# Mutating a minibinder against the sulfurtransferase TusD

Target, TusD: MSALKYCLLVTGPAYGTQQASSAYQFAQAVVGAGHHLVSIFFYREGVLNANQLTAPASDEFDLVRAWQQLAAEQAVTLNVCVAAALRRGITDQHEAEQLNLAAANLQPGFTLSGLGALAEATLTCDRMVQF

Starting binder: GIWIVIDFDEDDVEIELYKDDGELSKEDLEEIYEILKELSKKDGDYSAFLQIIDFLEEKLKELQ

Predicted complex (target, then binder):
């Protein structure tokens, strides 16, 4: 079996659709199959997966923290579209200071990035899977 | 590389496949098909992946 480079593009929010939960299940399966999961790019509503202030009910899967754990355990880069995030009220400390926003709420393990990171992933990975 | 788009619509999942160079082949899809088959064997709700598996099975029948 030859290991392939996988990248994911997630366009759905953490809750309310099957997009992000399916992406997470697939990410675990890619790693379990011995492939290299290089990066995940969160775009459009997908940026909501990186909102630290997400507090699911005790009987719900905590997808936001699950992404953080995946990145830590598997060295997966979690890229969040900066423009899509800021439009939806998600920011890191740096952007919050530059824009005079009240606080930062990007979940640890995620990085605000431009669409250039997605373009680079598309050109270098063996498989891009979009959710 | 190959780009696989999984488009979620309420009750259905639609799949689009794009390849940069050349025609899509059986070998291009066999590994992801096997990944999804293994995923579907685990405990949990993998209903969305069953539709993707069905699509890939039909596509594999069409390819060389």
């Amino acid at each position: 079996m030859s290991a392939l480079k996988y990248c994911l593009l997630v366009t759905g929010p953490a809750y309310g659709t099957q997009q992000a939960s399916s992406a997470y299940q697939f990410a675990q399966a890619v790693v379990g199959a011995g492939h290299h999961l290089v990066s995940i790019f969160f775009y459009r509503e997908g940026v909501l997966n990186a909102n630290q202030l997400t507090a699911p009910a005790s009987d719900e899967f905590d997808l936001v923290r699950a992404w953080q754990q995946l990145a830590a355990e598997q060295a997966v880069t979690l890229n969040v579209c900066v423009a899509a995030a800021l439009r939806r009220g998600i920011t890191d400390q740096h952007e919050a200071e530059q824009l005079n926003l009240a606080a930062a709420n990007l979940q640890p393990g995620f990085t605000l990035s431009g669409l250039g990171a997605l373009a680079e992933a598309t050109l270098t990975c063996d498989r891009m899977v979009q959710f | 590389g190959i780009w696989i788009v999984i488009d979620f619509d309420e009750d259905d999942v639609e799949i689009e496949l794009y390849k940069d160079d050349g025609e899509l082949s059986k070998e291009d899809l066999e590994e992801i098909y096997e990944i999804l088959k293994e995923l579907s064997k685990k405990d949990g709700d993998y209903s969305a992946f069953l539709q993707i598996i069905d699509f890939l099975e039909e596509k594999l029948k069409e390819l060389q």

Every structure and every effect on binding described here was computed rather than measured.

## 1. Round one: F8L

The binder's Phe8, on its first strand, lay against target residues Gln18, Gln19, Ser22 and Phe131. Changing it to leucine reduced predicted binding. Leu8 reached only Gln19, suggesting that a short, branched side chain could not span this patch. The starting design remained the parent.

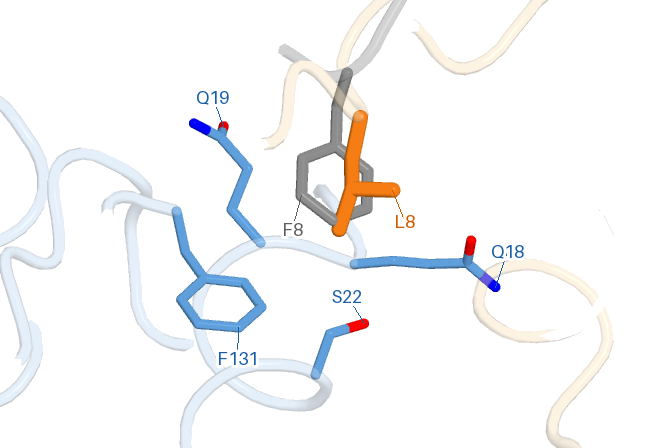
F8L beside target Gln18, Gln19, Ser22 and Phe131, with the old side chain gray, the new one orange and target residues blue. Only one of the repeated predictions is pictured each time, with dashes for its possible hydrogen bonds; some don't hold up in repeat predictions, and the text doesn't count them.

## 2. Round two: F8R

Arginine was next to replace the ring at that four-residue patch. The design ranked far worse and was discarded. Arg8 could not be placed reliably, so the explanation is tentative: a charge may be costly on a surface previously covered by a nonpolar group.

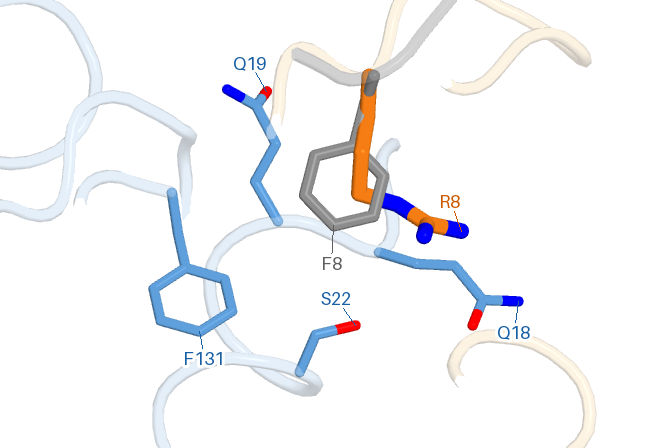
F8R with target Gln18, Gln19, Ser22 and Phe131.

## 3. Round three: F8M

With methionine substituted for the same Phe8, predicted binding was essentially unchanged. Met8 touched all four of the ring's partners, so nonpolar reach seemed to matter more than aromaticity. The parent kept phenylalanine.

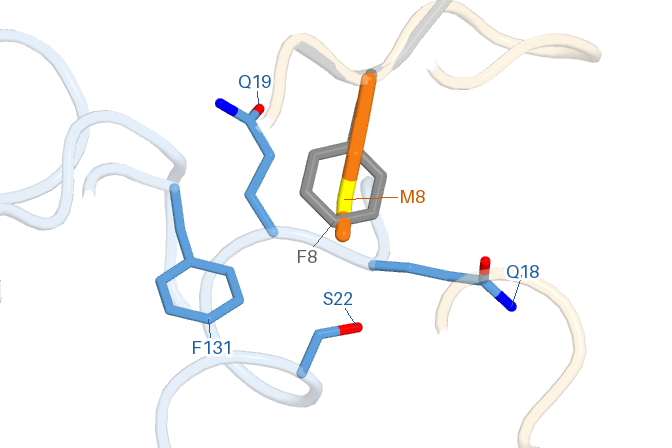
F8M with target Gln18, Gln19, Ser22 and Phe131.

## 4. Round four: F49M

Phe49, in the binder's second helix, rested on the target helix at Ser22, Gln25 and Phe26. Methionine here weakened predicted binding and was not kept. Met49 retained only Ser22, and new hydrogen bonds from binder Ser47 and Ala48 to target Gln18 evidently did not compensate. This site probably needed the breadth of a ring.

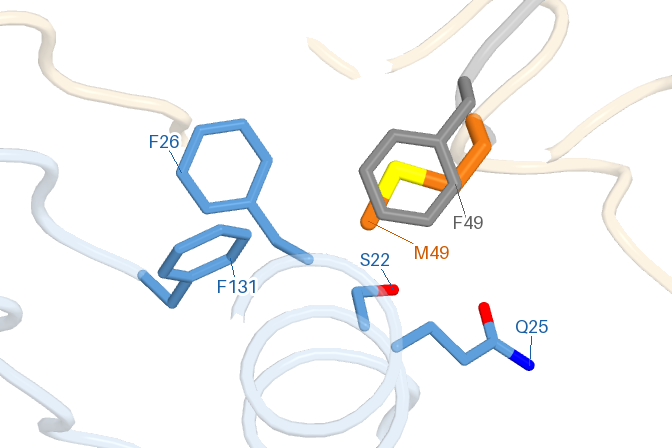
F49M with target Ser22, Gln25, Phe26 and Phe131.

## 5. Round five: L17F

Leu17, on the binder's second strand, had no consistent contact with TusD. With phenylalanine in its place, predicted affinity increased greatly, and this design became the parent.

Phe17 did not engage the target either, but other contacts shifted. Binder Trp3 reached target Leu9, and binder Asp28 traded a backbone hydrogen bond to target Arg127 for a salt bridge. Binder Ile35 gained target Tyr6 and lost Ala33, while binder Ile32 left target Phe26. The larger ring may have filled out the binder's core and adjusted how its strand and helix met TusD.

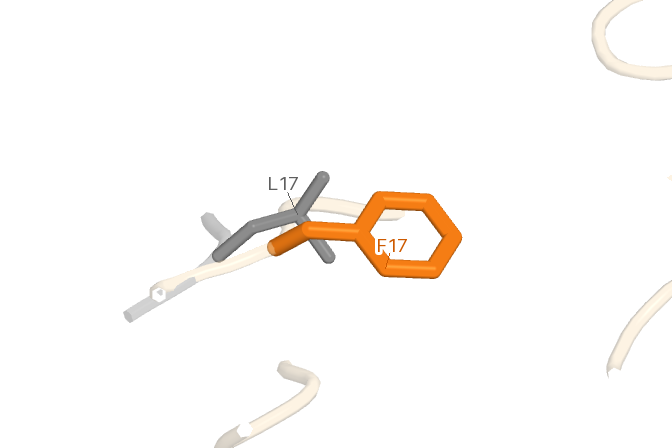
L17F, with no target residue near enough to draw.

## 6. Round six: L39V and K42L

Leu39, in the binder's first helix, touched target Gln25 and Ala29, while Lys42 in the following loop had no regular partner. Mutating both improved predicted binding, giving a new parent.

Val39 held the same contacts, and Leu42 settled against target Gln25 and Gln28. Leucine can cover the nonpolar stems of glutamines, which plausibly extended the interface, although neither mutation was tested alone.

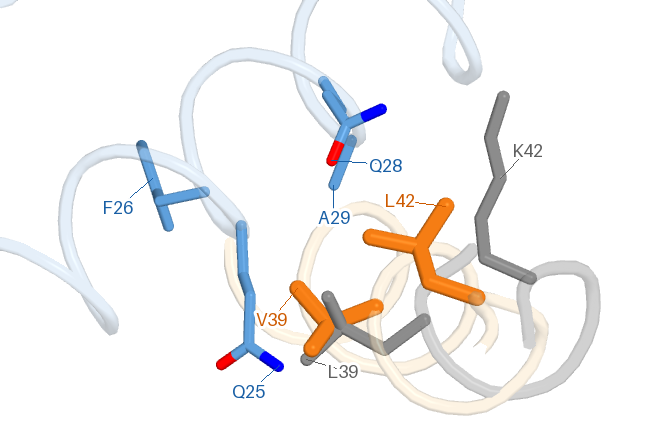
L39V and K42L with target Gln25, Phe26, Gln28 and Ala29.

## 7. Round seven: D20R and D43N

Neither of the binder's loop aspartates, Asp20 and Asp43, normally touched the target. The double mutant ranked far worse and was dropped. Asn43 met target Gln25 and Arg20 found no partner, while binder Glu38 lost target Gly32 and Ala33, and binder Ile32 moved from target Tyr6 to Phe26. Altering the loops' charges may have disturbed the helix between them.

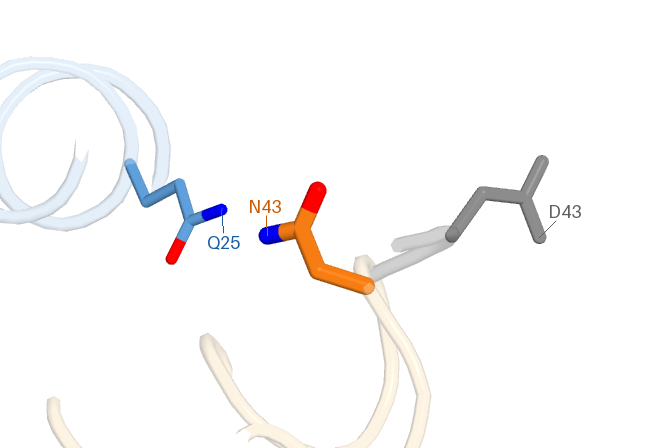
D43N near target Gln25, with the old binder superimposed on the new pose.

## 8. Round eight: E14Y

Glu14 sat on the binder's second strand, clear of TusD. Tyrosine left predicted binding about the same, and the parent was retained. Tyr14 also stayed out of the interface, so its ring presumably had no target surface to cover.

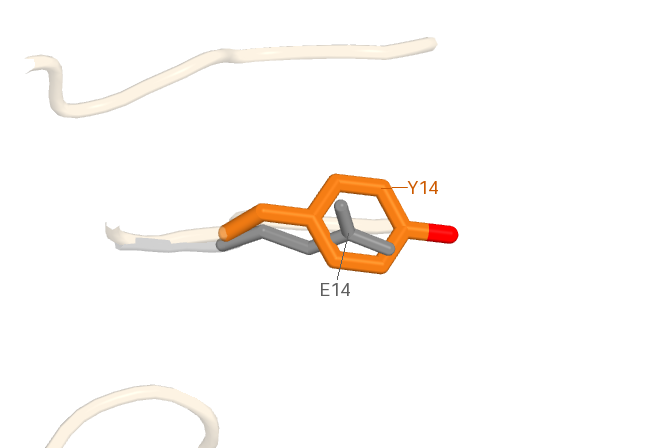
E14Y, with no target residue in drawing range.

## 9. Round nine: D43N

This time the binder's Asp43, which lacked a target partner, was mutated alone. Predicted affinity decreased, and the aspartate stayed.

Asn43 touched target Gln25, and binder Tyr46 engaged Gln25 and hydrogen-bonded to Ser22 of the target. However, binder Leu42 and Asp45 both lost hold of Gln25, suggesting that the new contacts displaced a better loop arrangement. The drop was smaller than in round seven, implying that D20R had added to that loss.

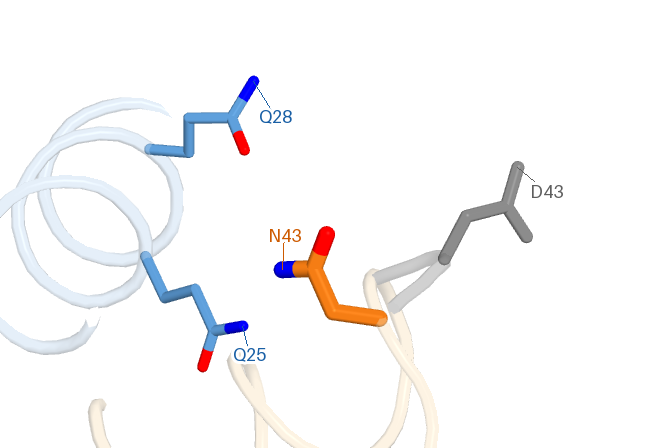
D43N with target Gln25 and Gln28.

## 10. Round ten: V13A and K19A

Two residues on the binder's second strand, Val13 and Lys19, were shortened to alanine; neither had been an interface residue. Predicted binding was much weaker, and the parent stood. The alanines made no target contacts, and only the touch between binder Phe8 and target Gln19 disappeared. That hardly explains so large a drop, though alanine favors strands less than valine and might have loosened the fold.

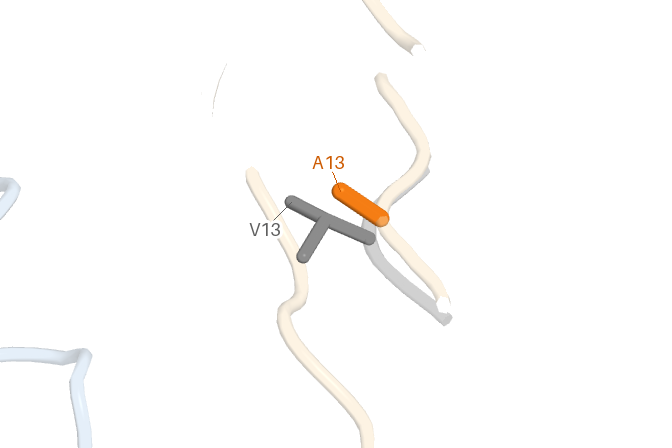
V13A, with no target residue close enough to show.

## 11. Round eleven: K19A and D20R

The binder's Lys19 and the adjacent loop residue Asp20, both out of contact with TusD, were changed together. This pair ranked far worse and was set aside. Neither new side chain engaged the target, and the contacts offered no explanation. Each mutation had appeared in another heavy loss, but never alone.

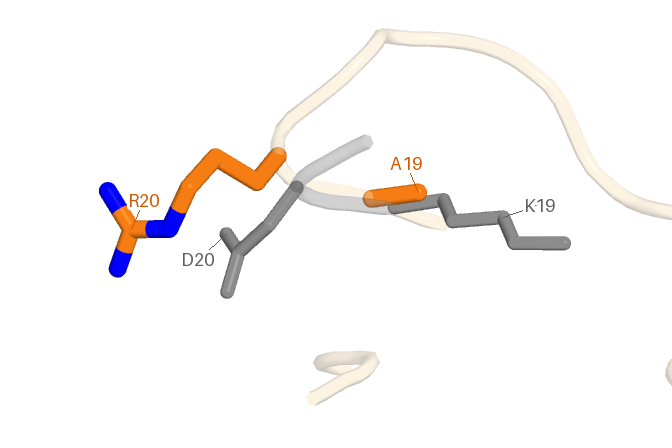
K19A and D20R, with no target residue nearby to draw.

## 12. Round twelve: V5L and I6N

On the binder's first strand, Val5 touched target Gln130. Ile6 lay against target Val129 and Phe131 and paired with Gln130 through the backbone. The two mutations sharply reduced predicted binding and were rejected.

Asn6 lost contact, while Leu5 took over Ile6's interactions and also reached target Phe26. Binder Ile2 lost its backbone bond to target Asp126, and binder Trp3 left target Leu9 and Thr122. The strand appeared to have slipped out of register, perhaps to avoid burying a polar asparagine.

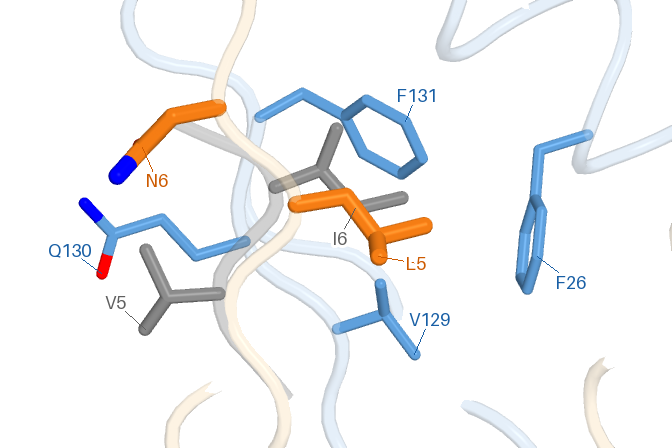
V5L and I6N with target Phe26, Val129, Gln130 and Phe131.

## 13. Round thirteen: I4F and V39L

The binder's Ile4 touched target Val129 and made backbone hydrogen bonds with Met128 and Gln130. It became phenylalanine, while binder Val39, against target Gln25 and Ala29, reverted to leucine. The result ranked worse, leaving the parent in place.

Both positions kept their contacts, and Phe4 added target Arg127. Yet binder Trp3, Ile32 and Leu42 lost target Leu9, Tyr6 and Gln25, respectively. Extra bulk at either site may have nudged neighbors away.

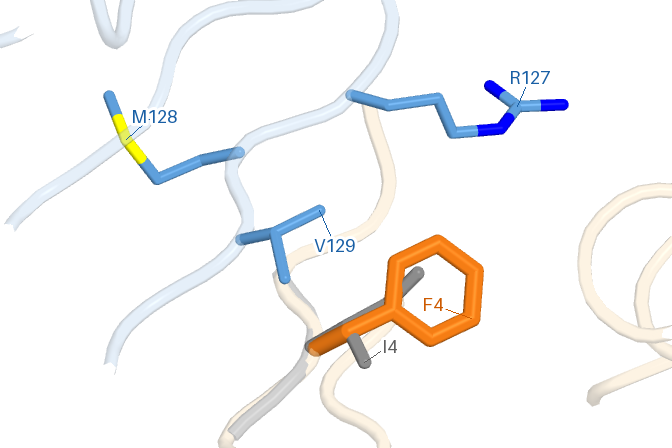
I4F with target Arg127, Met128 and Val129.

## 14. Round fourteen: I4L and L42K

The binder's Ile4, beside target Val129, became leucine, and its Leu42, on target Gln25 and Gln28, returned to lysine. Predicted affinity decreased steeply, so neither was kept.

Leu4 preserved the strand contacts, but Lys42 let go of both glutamines, and the salt bridge from binder Asp28 to target Arg127 vanished. This fitted a useful role for Leu42, though losing isoleucine's strand-favoring shape could also have contributed.

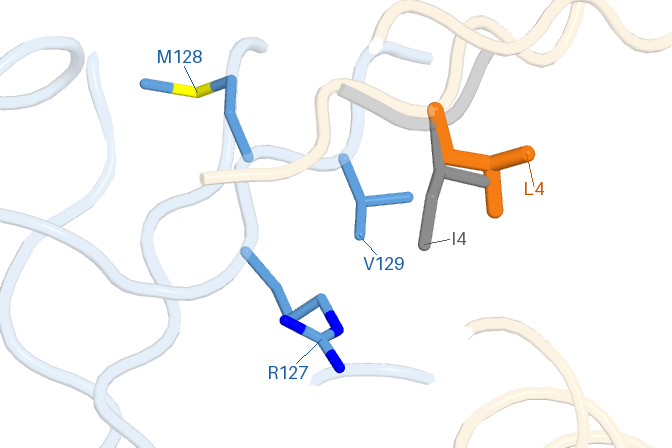
I4L with target Arg127, Met128 and Val129.

## 15. Round fifteen: E16K

Glu16, on the binder's second strand, had no lasting target contact. Reversing its charge made no appreciable difference to predicted binding, and the parent was unchanged. Lys16 likewise stayed clear of TusD, probably in solvent, where either charge is comfortable.

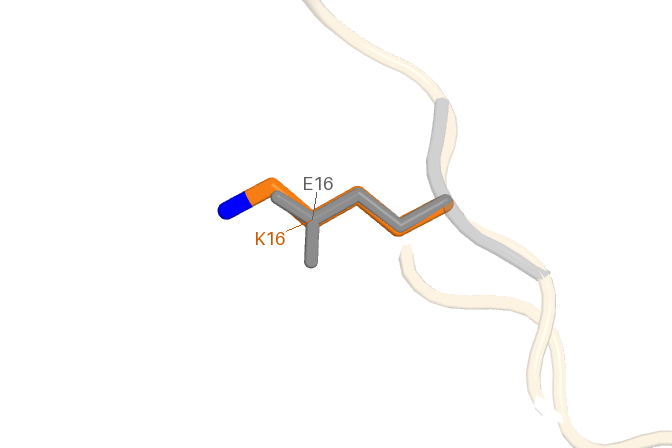
E16K, with no target residue close enough to appear.

## 16. Round sixteen: Y46D and F49M

The binder's loop residue Tyr46 only grazed target Gln25, whereas its Phe49 now covered target Ser22, Gln25, Phe26 and Phe131. Replacing both rings made predicted binding far weaker, and the variant was abandoned.

Binder Asp46 and Asp43 hydrogen-bonded to target Gln25, but Met49 again reached only Ser22, and binder Ile6 lost target Val129. As in round four, added polar bonds apparently could not replace broad nonpolar coverage, though Y46D's share was unresolved.

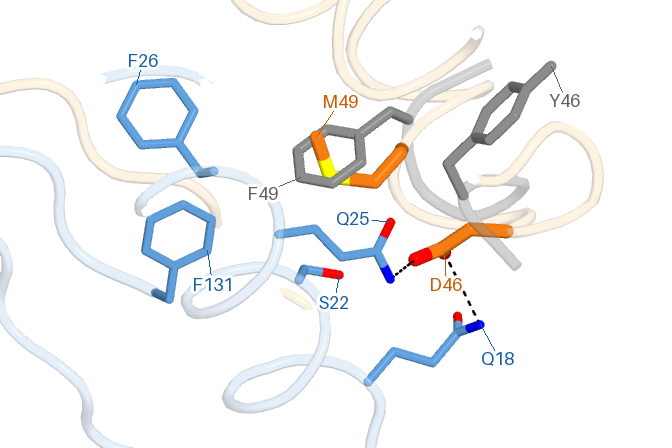
Y46D and F49M with target Gln18, Ser22, Gln25, Phe26 and Phe131.

## 17. Round seventeen: F8E and I35L

The binder's Phe8 covered target Gln18, Gln19, Ser22 and Phe131, and its first-helix Ile35 nestled among target Tyr6, Phe26, Ala29, Val30 and His35. Mutated together, they ranked far worse and were not carried forward.

Glu8 touched Gln18 and hydrogen-bonded to Ser22 but lost Gln19 and Phe131, while Leu35 lost His35. A charge at position 8 was a likely liability, as arginine had suggested, but the helix also shed contacts.

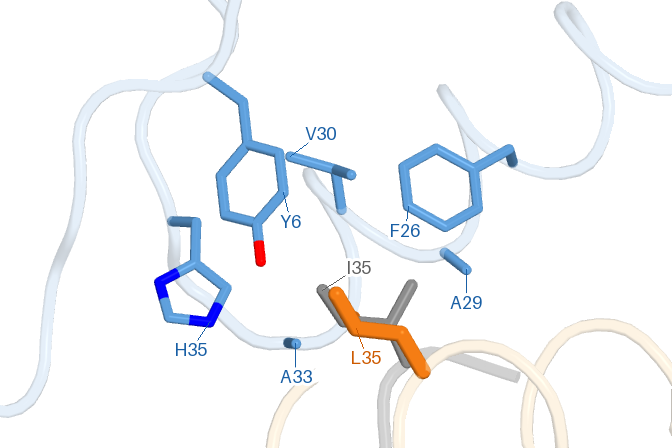
I35L with target Tyr6, Phe26, Ala29, Val30, Ala33 and His35.

## 18. Round eighteen: I32M and V39Q

In the binder's first helix, Ile32 touched target Tyr6, and Val39 touched target Gln25 and Ala29. These substitutions greatly reduced predicted binding, and the parent was kept.

Met32 switched to target Phe26, and Gln39 retained only Ala29. Binder Ile35 lost Phe26, and binder Glu31 lost its hydrogen bond to Tyr6. Longer, more flexible side chains, one of them polar, may have seated the helix less snugly.

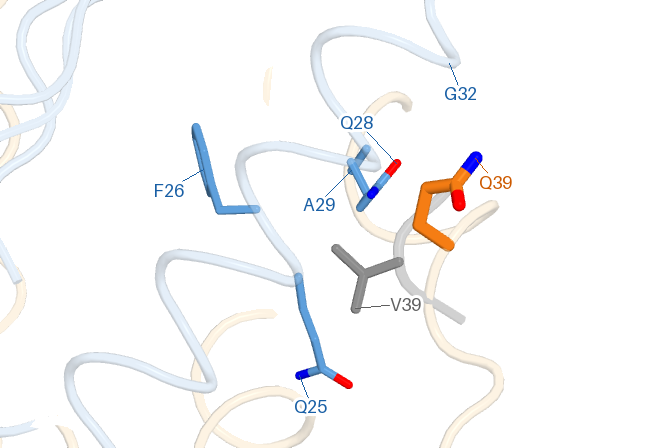
V39Q with target Gln25, Phe26, Gln28, Ala29 and Gly32.

## The resulting design

The best design came from round six and carried L17F, L39V and K42L. It ranked far better than the start, with a confidently predicted interface.

Final binder: GIWIVIDFDEDDVEIEFYKDDGELSKEDLEEIYEILKEVSKLDGDYSAFLQIIDFLEEKLKELQ

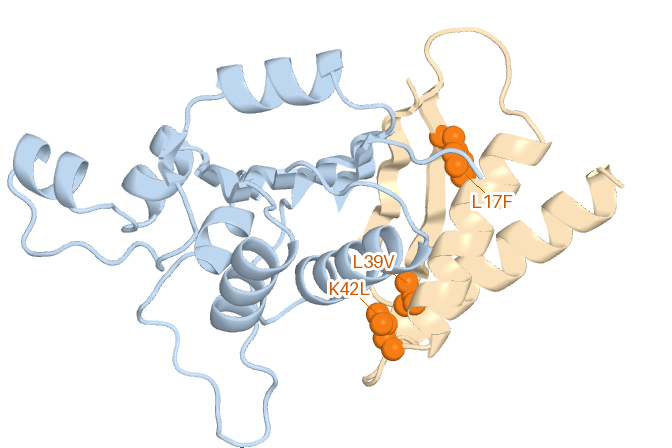
The final complex, with TusD pale blue, the binder pale orange and the mutated side chains as orange spheres.

## What TusD wants from a binder

The predictions favor a strand paired in register with the target's Asp126 to Gln130 segment. Binder Ile2, Ile4 and Ile6 supply the backbone bonds, with isoleucines against target Val129 and Phe131 and a large Trp3 covering target Leu9, Thr122 and Met128. Binder position 8 needs nonpolar reach, from phenylalanine or methionine, while position 49 prefers phenylalanine's broad ring.

They also favor a nonpolar helix face, with binder Ile32, Ile35, Leu36 and Val39 over target Tyr6, Phe26 and Ala29, extended by Leu42 onto target Gln25 and Gln28. Acidic side chains at binder positions 28 and 31 complement target Arg127. Behind the interface, Phe17 is strongly preferred to leucine, and Asp43 is worth keeping.

Avoid charge at binder position 8 and trading nonpolar coverage for scattered hydrogen bonds. Polar residues at 6 and 39 and changes at 13, 19 and 20 also look risky, though they were tested only in pairs. The mutations at 14 and 16 made little predicted difference.